Designing a minibinder against an Asgard arginine decarboxylase

The target is arginine decarboxylase from the Asgard group, possibly a single domain of it.

Target sequence: MEKQIIIVKGIGEGSTALSAFDDALHDAGIDNFNLVELSSIVPKNATIEIRDQFDIPYEVGQIQPVVLSHTESNEKGLEISAGLGWVLASEGGVFIEISGCFGEKECLENINLSLDDMVKRRTWNWDKNINTYTASTIVKDSFTSVVVCAVYTFSKI

Starting binder: QTEEELVEELVEQLEQILDMVAFMFEGDDAYYVDYEVLDWDYDEEEGILDVDLELEFKDEIGPGEYKTIIAKYSARFDLKTGITKLTKQ

Predicted structure:
Amino acid sequence: MEKQIIIVKGIGEGSTALSAFDDALHDAGIDNFNLVELSSIVPKNATIEIRDQFDIPYEVGQIQPVVLSHTESNEKGLEISAGLGWVLASEGGVFIEISGCFGEKECLENINLSLDDMVKRRTWNWDKNINTYTASTIVKDSFTSVVVCAVYTFSKI
Amino acid sequence: QTEEELVEELVEQLEQILDMVAFMFEGDDAYYVDYEVLDWDYDEEEGILDVDLELEFKDEIGPGEYKTIIAKYSARFDLKTGITKLTKQ
């Protein structure tokens, strides 16, 4: 059994913040989970893959551990972002979730600053690659949501 | 429904993923054993229930040899969104 983390993103709209969030989760393929957010640690020996949608079959209402970044707003013309960044080491890794009412550029800047701090606190054998995945959009005529989510799962060897 | 009953219901739902938490974060052969509620705080207006937990795990460190792991976790249940946040202390 291998530790597998699948990173997905979504953008959604709705009549309420919660329904926009649900639509963003649907866009990412994860709307039928009951999500449990974890702290931001990547376990040792996990594989990390980015996919357009979550594509592993699951039971409706299945409780699912994730690292989640999301932003909702109904302020027309406002730029909103969600993002994950991560750095890996032989000991494990770290995620940082950054979200807010700002564009992709500021989202990436905050990810890089946060990861630099997190890496400096740990005397791990770090891979020097900084990895990012972001969702950004401009709020239109309805509640809008952006989501980036790391889904913690298993694969059978 | 009492607050204590609500806490118990929500923590018991959370138990479904604690073997994964053990395997991911507590040890390569670790598994979940049990929980103890240390404290809770329910903000009914905000729909936020915070629960302090002590989780017991076991990790097999050799043939027939086990390490007991006691770890403190916080669970925040957001009843309006249905999202739980689980944080190791």

Every structure here is a computed model, and every binding outcome is a prediction drawn from such models rather than a measurement.

Round 1. What happens with M24->Y and I83->R together? The binder's helical M24 rests against target K3, P43, Y152 and F154, while its strand residue I83 meets target F21 and E37. Result: Predicted affinity is about the same, and the starting design stays. Y24 keeps methionine's partners, adds target I5 and hydrogen bonds to the backbone of target Q4 and T153. R83 trades its contacts for a hydrogen bond to target H70. Binder F25 loses target I41 and P43, and binder T84 loses its backbone bond to target L35. Gains and losses may cancel.

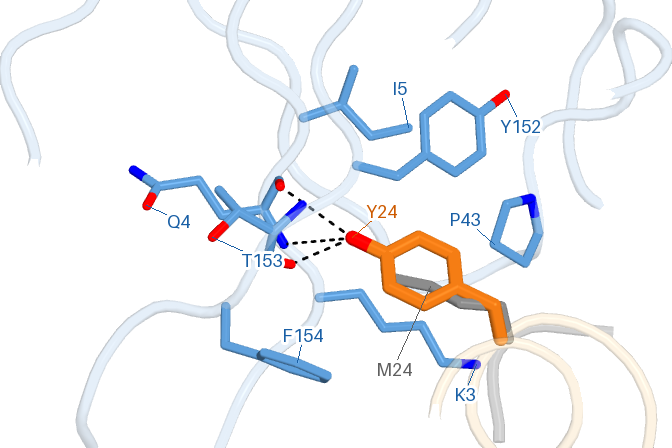
M24->Y, with the old side chain in gray, the new one in orange and target residues, including K3, P43, Y152 and F154, in blue. In every panel, a dashed line is a polar contact in that particular model; the description keeps to bonds found in a majority of the models.

Round 2. Does T84->V make a difference? Binder T84 lies against target V36 and forms backbone hydrogen bonds with target L35 and E37. Result: Computed binding goes down, so threonine stays. Valine keeps all these contacts. Elsewhere, binder M24 gains a backbone bond to target K3, while binder F25 loses target I41 and binder I83 loses target E37. As the two side chains have similar shapes, the hydroxyl may matter, though no contact shows how.

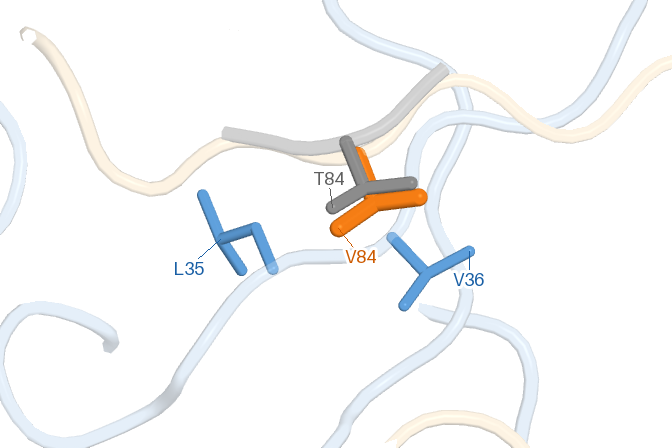
T84->V beside target L35 and V36.

Round 3. What about K85->N, at a binder strand position that touches target E37? Result: The change is predicted to diminish binding and is dropped. Asparagine still touches E37, so the contacts do not explain the loss. A long, positively charged lysine plausibly suits the neighboring glutamate better than a short, neutral amide.

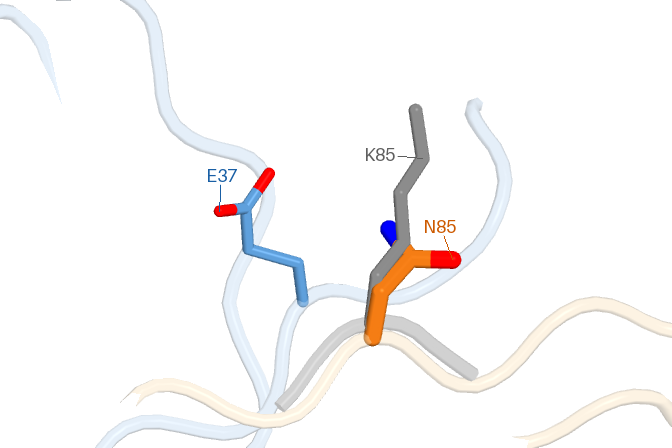
K85->N next to target E37.

Round 4. How do F23->Y and K88->N fare? Binder F23 sits against target K3 and F154 and makes a backbone hydrogen bond to K3, while binder K88 only grazes target S39. Result: Predicted affinity is higher, and this becomes the best design so far. Y23 retains only the side-on contact with K3, and N88 still grazes S39. Binder D28 gains a salt bridge to target K3 and binder I83 reaches target L35, although binder M24 loses target K3 and binder F25 loses target P43 and Y152. The salt bridge may help, but neither change can be credited alone.

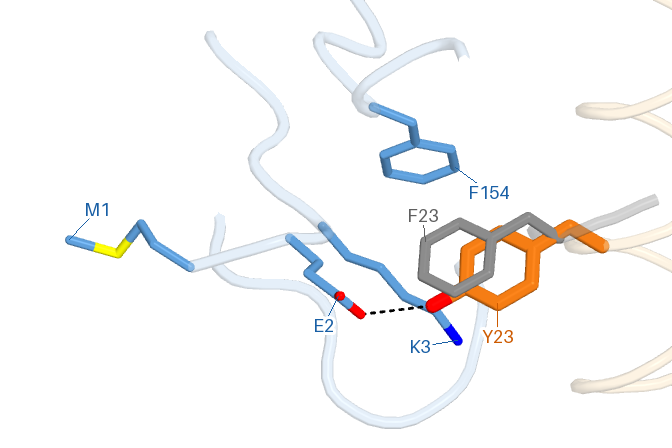
F23->Y among target M1, E2, K3 and F154.

Round 5. What follows from F25->L with T84->N? Binder F25 now contacts target L38 and I41, and binder T84 pairs with the target strand beside V36. Result: Computed binding goes down, and both changes are discarded. L25 makes no lasting contact, while N84 keeps the backbone bonds but leaves V36. Leucine may be too short to reach this hydrophobic patch, and asparagine generally suits strands less well than threonine. Either could be responsible.

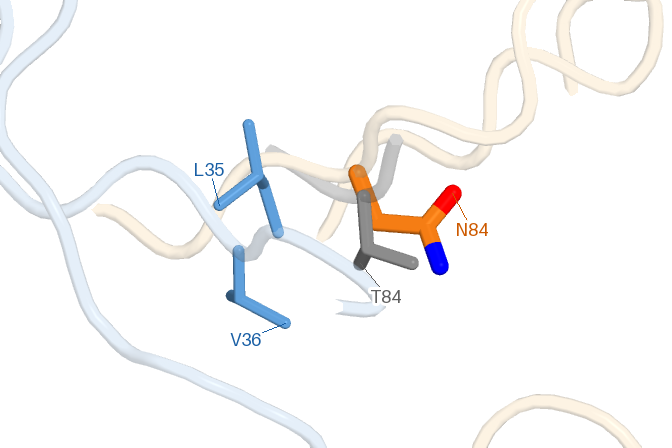
T84->N near target L35 and V36.

Round 6. What does I83->F do, given that binder I83 nestles against target F21, L35 and E37? Result: Predicted affinity is much lower, so isoleucine stays. Phenylalanine touches only F21, and binder T84 loses its backbone bond to target L35. The rigid ring probably fits poorly where the strands meet. That bond also vanished in round 1 at no net cost, so its loss may not be the whole explanation.

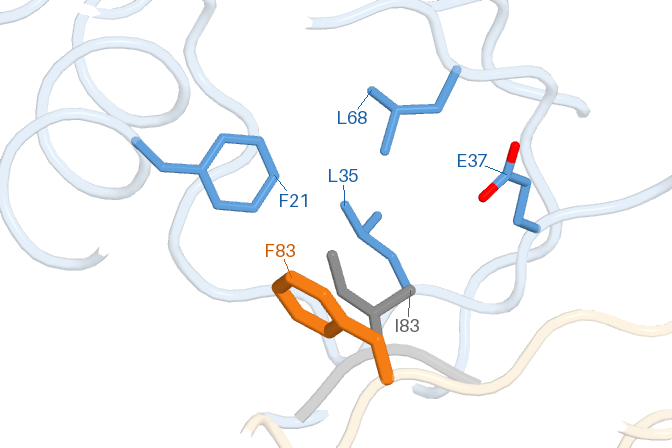
I83->F with target F21, L35, E37 and L68.

Round 7. How does the binder respond to L14->Y and K85->P? Its helical L14 touches target V36, and its K85 touches target E37. Result: The pair is predicted to diminish binding sharply and is set aside. The model cannot place the binder reliably, so no new contacts can be read. Proline lacks a backbone NH and could distort the strand, while tyrosine could crowd V36, but their effects cannot be separated.

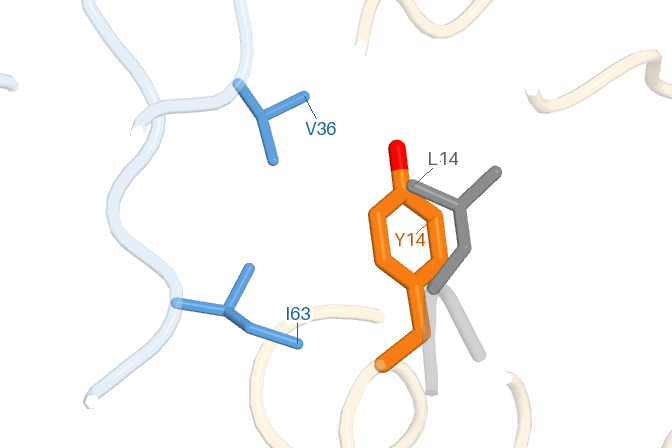
L14->Y near target V36 and I63.

Round 8. What comes of V21->I together with Y23->F? Binder V21 has no consistent target partner, and binder Y23 leans on target K3. Result: Computed binding goes up, and both changes carry forward. I21 reaches target L38, and F23 touches target F154 as well as K3. Binder M24 regains K3 and forms a backbone bond to it, binder F25 regains target P43, and the salt bridge from binder D28 disappears. Fuller hydrophobic packing along the helix is a likely reason, and either change may contribute.

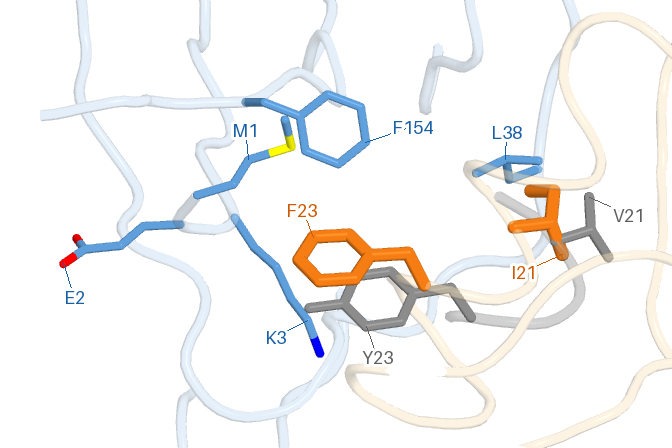
Y23->F and V21->I, with target M1, K3, L38 and F154.

Round 9. Does E26->I matter, when binder E26 lies in the helix without any persistent target contact? Result: It is predicted to boost binding and joins the best design so far. Isoleucine has no persistent contact either, so the interface offers no direct explanation. Removing a negative charge might help against this acidic target, or the change might settle the binder's own structure.

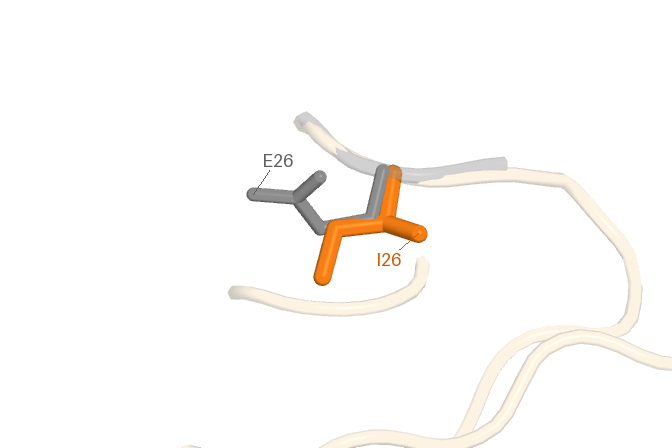
E26->I, with no target residue close enough to be drawn.

Round 10. What is the effect of Q16->M and F25->M? Binder Q16 touches target I63, and binder F25 now spans target L38, I41, P43 and Y152. Result: Computed binding goes down steeply, and neither change is kept. M16 still meets I63, but M25 loses its hold on the whole patch. Binder M24 gains target L38 while losing target T153 and its backbone bond to target K3, and binder L86 loses target V36. The missing ring is the likelier cause, although it is not tested alone.

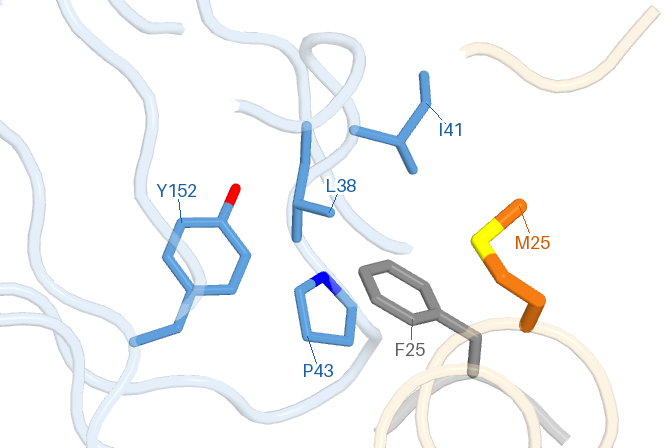
F25->M facing target L38, I41, P43 and Y152.

Round 11. What happens with I17->T, where binder I17 lies against target V36, I63 and P65? Result: Predicted affinity is far lower, so I17 remains. Threonine reaches only V36. Binder Q16 also loses target I63, and binder M24 loses target T153. A smaller, polar side chain probably leaves this nonpolar hollow underfilled.

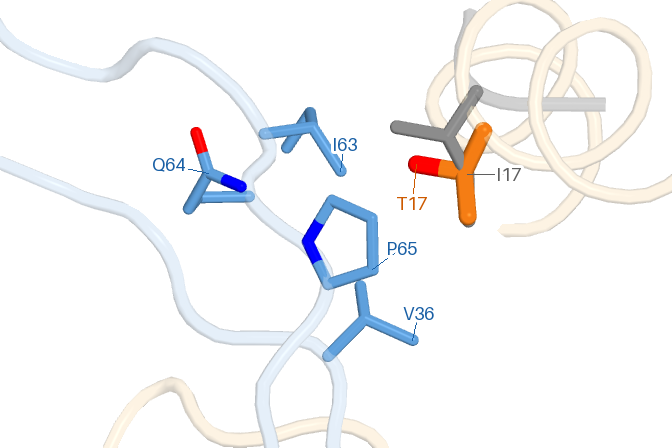
I17->T by target V36, I63, Q64 and P65.

Round 12. How do L14->M and F25->Y compare with the best design so far? Binder L14 contacts target V36, and binder F25 covers target L38, I41, P43 and Y152. Result: They are predicted to diminish binding and are not adopted. M14 slips off V36. Y25 keeps I41 and P43 and hydrogen bonds to the I41 backbone, but gives up L38 and Y152. Binder M24 and L86 also shed contacts. The added hydrogen bond apparently cannot offset the packing lost across both changes.

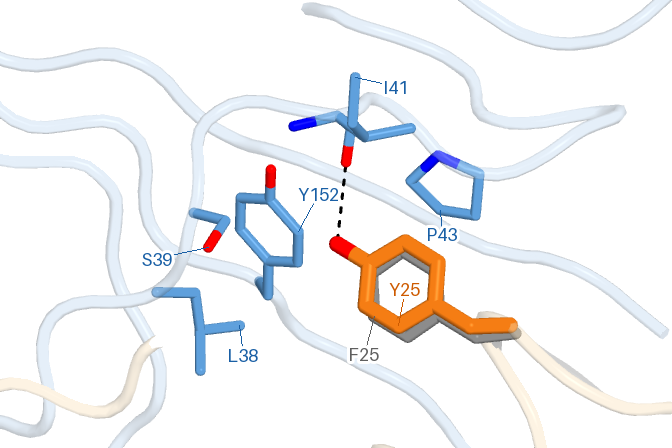
F25->Y amid target L38, I41, P43 and Y152.

Round 13. What does F23->Y do by itself, now that binder F23 rests against target M1 and K3? Result: Computed binding goes down, and phenylalanine stays. Tyrosine keeps both partners and hydrogen bonds to the backbone of target M1, while binder M24 loses target T153. The hydroxyl may nudge the helix out of place. This suggests that the gain in round 4 came from K88->N or depended on that earlier sequence.

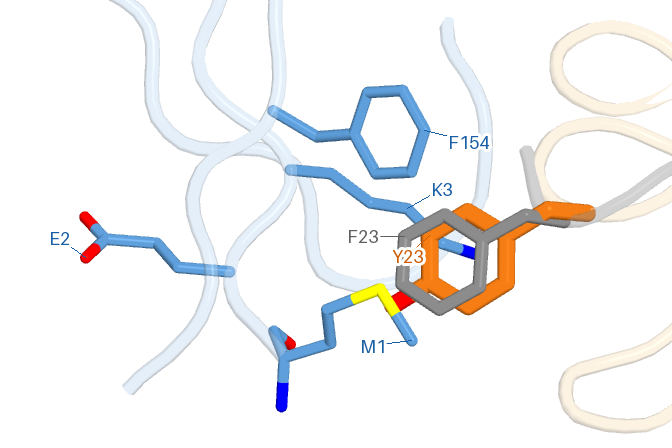
F23->Y alongside target M1, E2, K3 and F154.

Round 14. What about I17->V with I83->Q? Binder I17 meets target V36, I63 and P65, and binder I83 now touches target F21. Result: Predicted affinity is much lower, and the pair is dropped. V17 keeps its partners, but Q83 only brushes F21. Binder Q16, I21 and M24 lose target I63, L38 and T153, respectively. Less hydrophobic bulk at either position could loosen the interface.

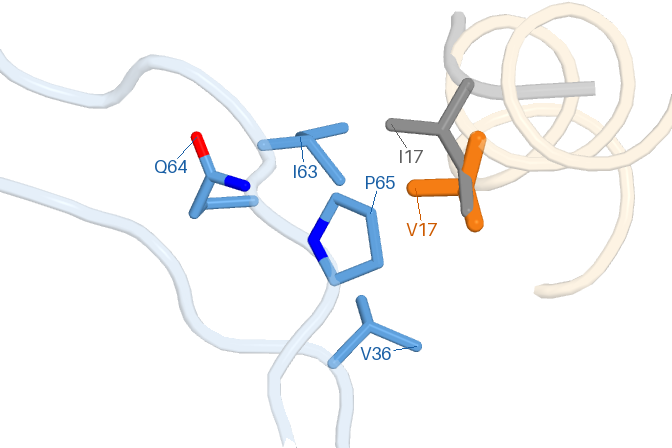
I17->V with target V36, I63, Q64 and P65.

Round 15. What follows from F25->L and L86->A? Binder F25 covers target L38, I41, P43 and Y152, while binder L86 touches target V36 and L38 and shares a backbone hydrogen bond with target E37. Result: Computed binding goes down by a wide margin, and neither change is retained. L25 only skims I41 and P43, and A86 keeps just the backbone bond. Binder M24 loses target T153. Binder M20 reaches target Y152 and binder D28 forms a salt bridge with target K3, but these gains seem unable to replace the hydrophobic surface removed.

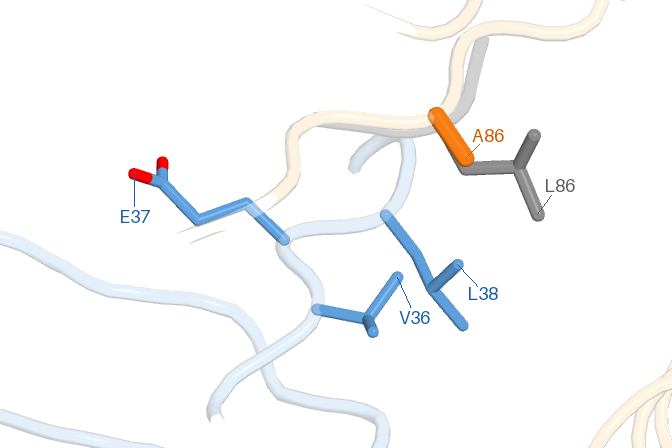
L86->A opposite target V36, E37 and L38.

The best design overall comes from round 9. It carries V21->I, E26->I and K88->N, and its predicted affinity is far higher than that of the starting binder.

Final binder: QTEEELVEELVEQLEQILDMIAFMFIGDDAYYVDYEVLDWDYDEEEGILDVDLELEFKDEIGPGEYKTIIAKYSARFDLKTGITKLTNQ

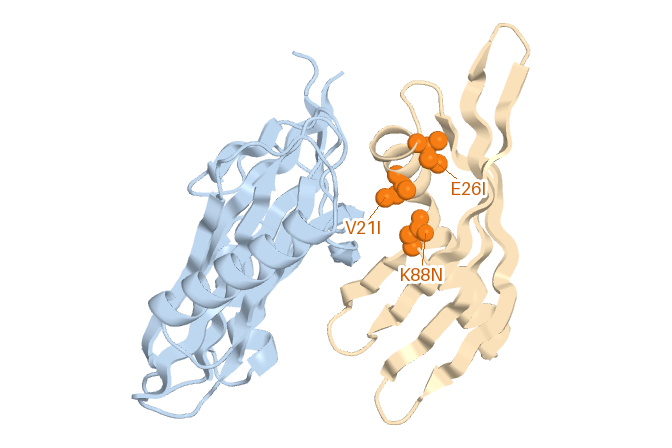
The whole final complex, with the target in pale blue, the binder in pale orange and side chains that differ from the start as orange spheres.

The predictions favor a binder that pairs a strand with target L35 to E37 and lays a hydrophobic helix alongside it. On the helix, they favor leucine at 14 against target V36, isoleucine at 17 against target V36, I63 and P65, and isoleucine at 21 against target L38. Phenylalanine suits position 23 near target M1 and K3, and position 25 over target L38, I41, P43 and Y152. Between them, methionine at 24 meets target K3, P43 and Y152, and tyrosine may be tolerated. I26 and N88 belong to the favored sequence without clear interface roles.

On the strand, the predictions favor isoleucine at 83 against target F21, threonine at 84 and leucine at 86 for backbone pairing and contact with target V36, and lysine at 85 beside target E37. They argue against threonine at 17 and phenylalanine at 83. Less firmly, since those changes come in pairs, they also argue against replacing F25, shrinking L86 or putting proline in the strand. On this surface, extra hydrogen bonds do not appear to make up for lost hydrophobic fit.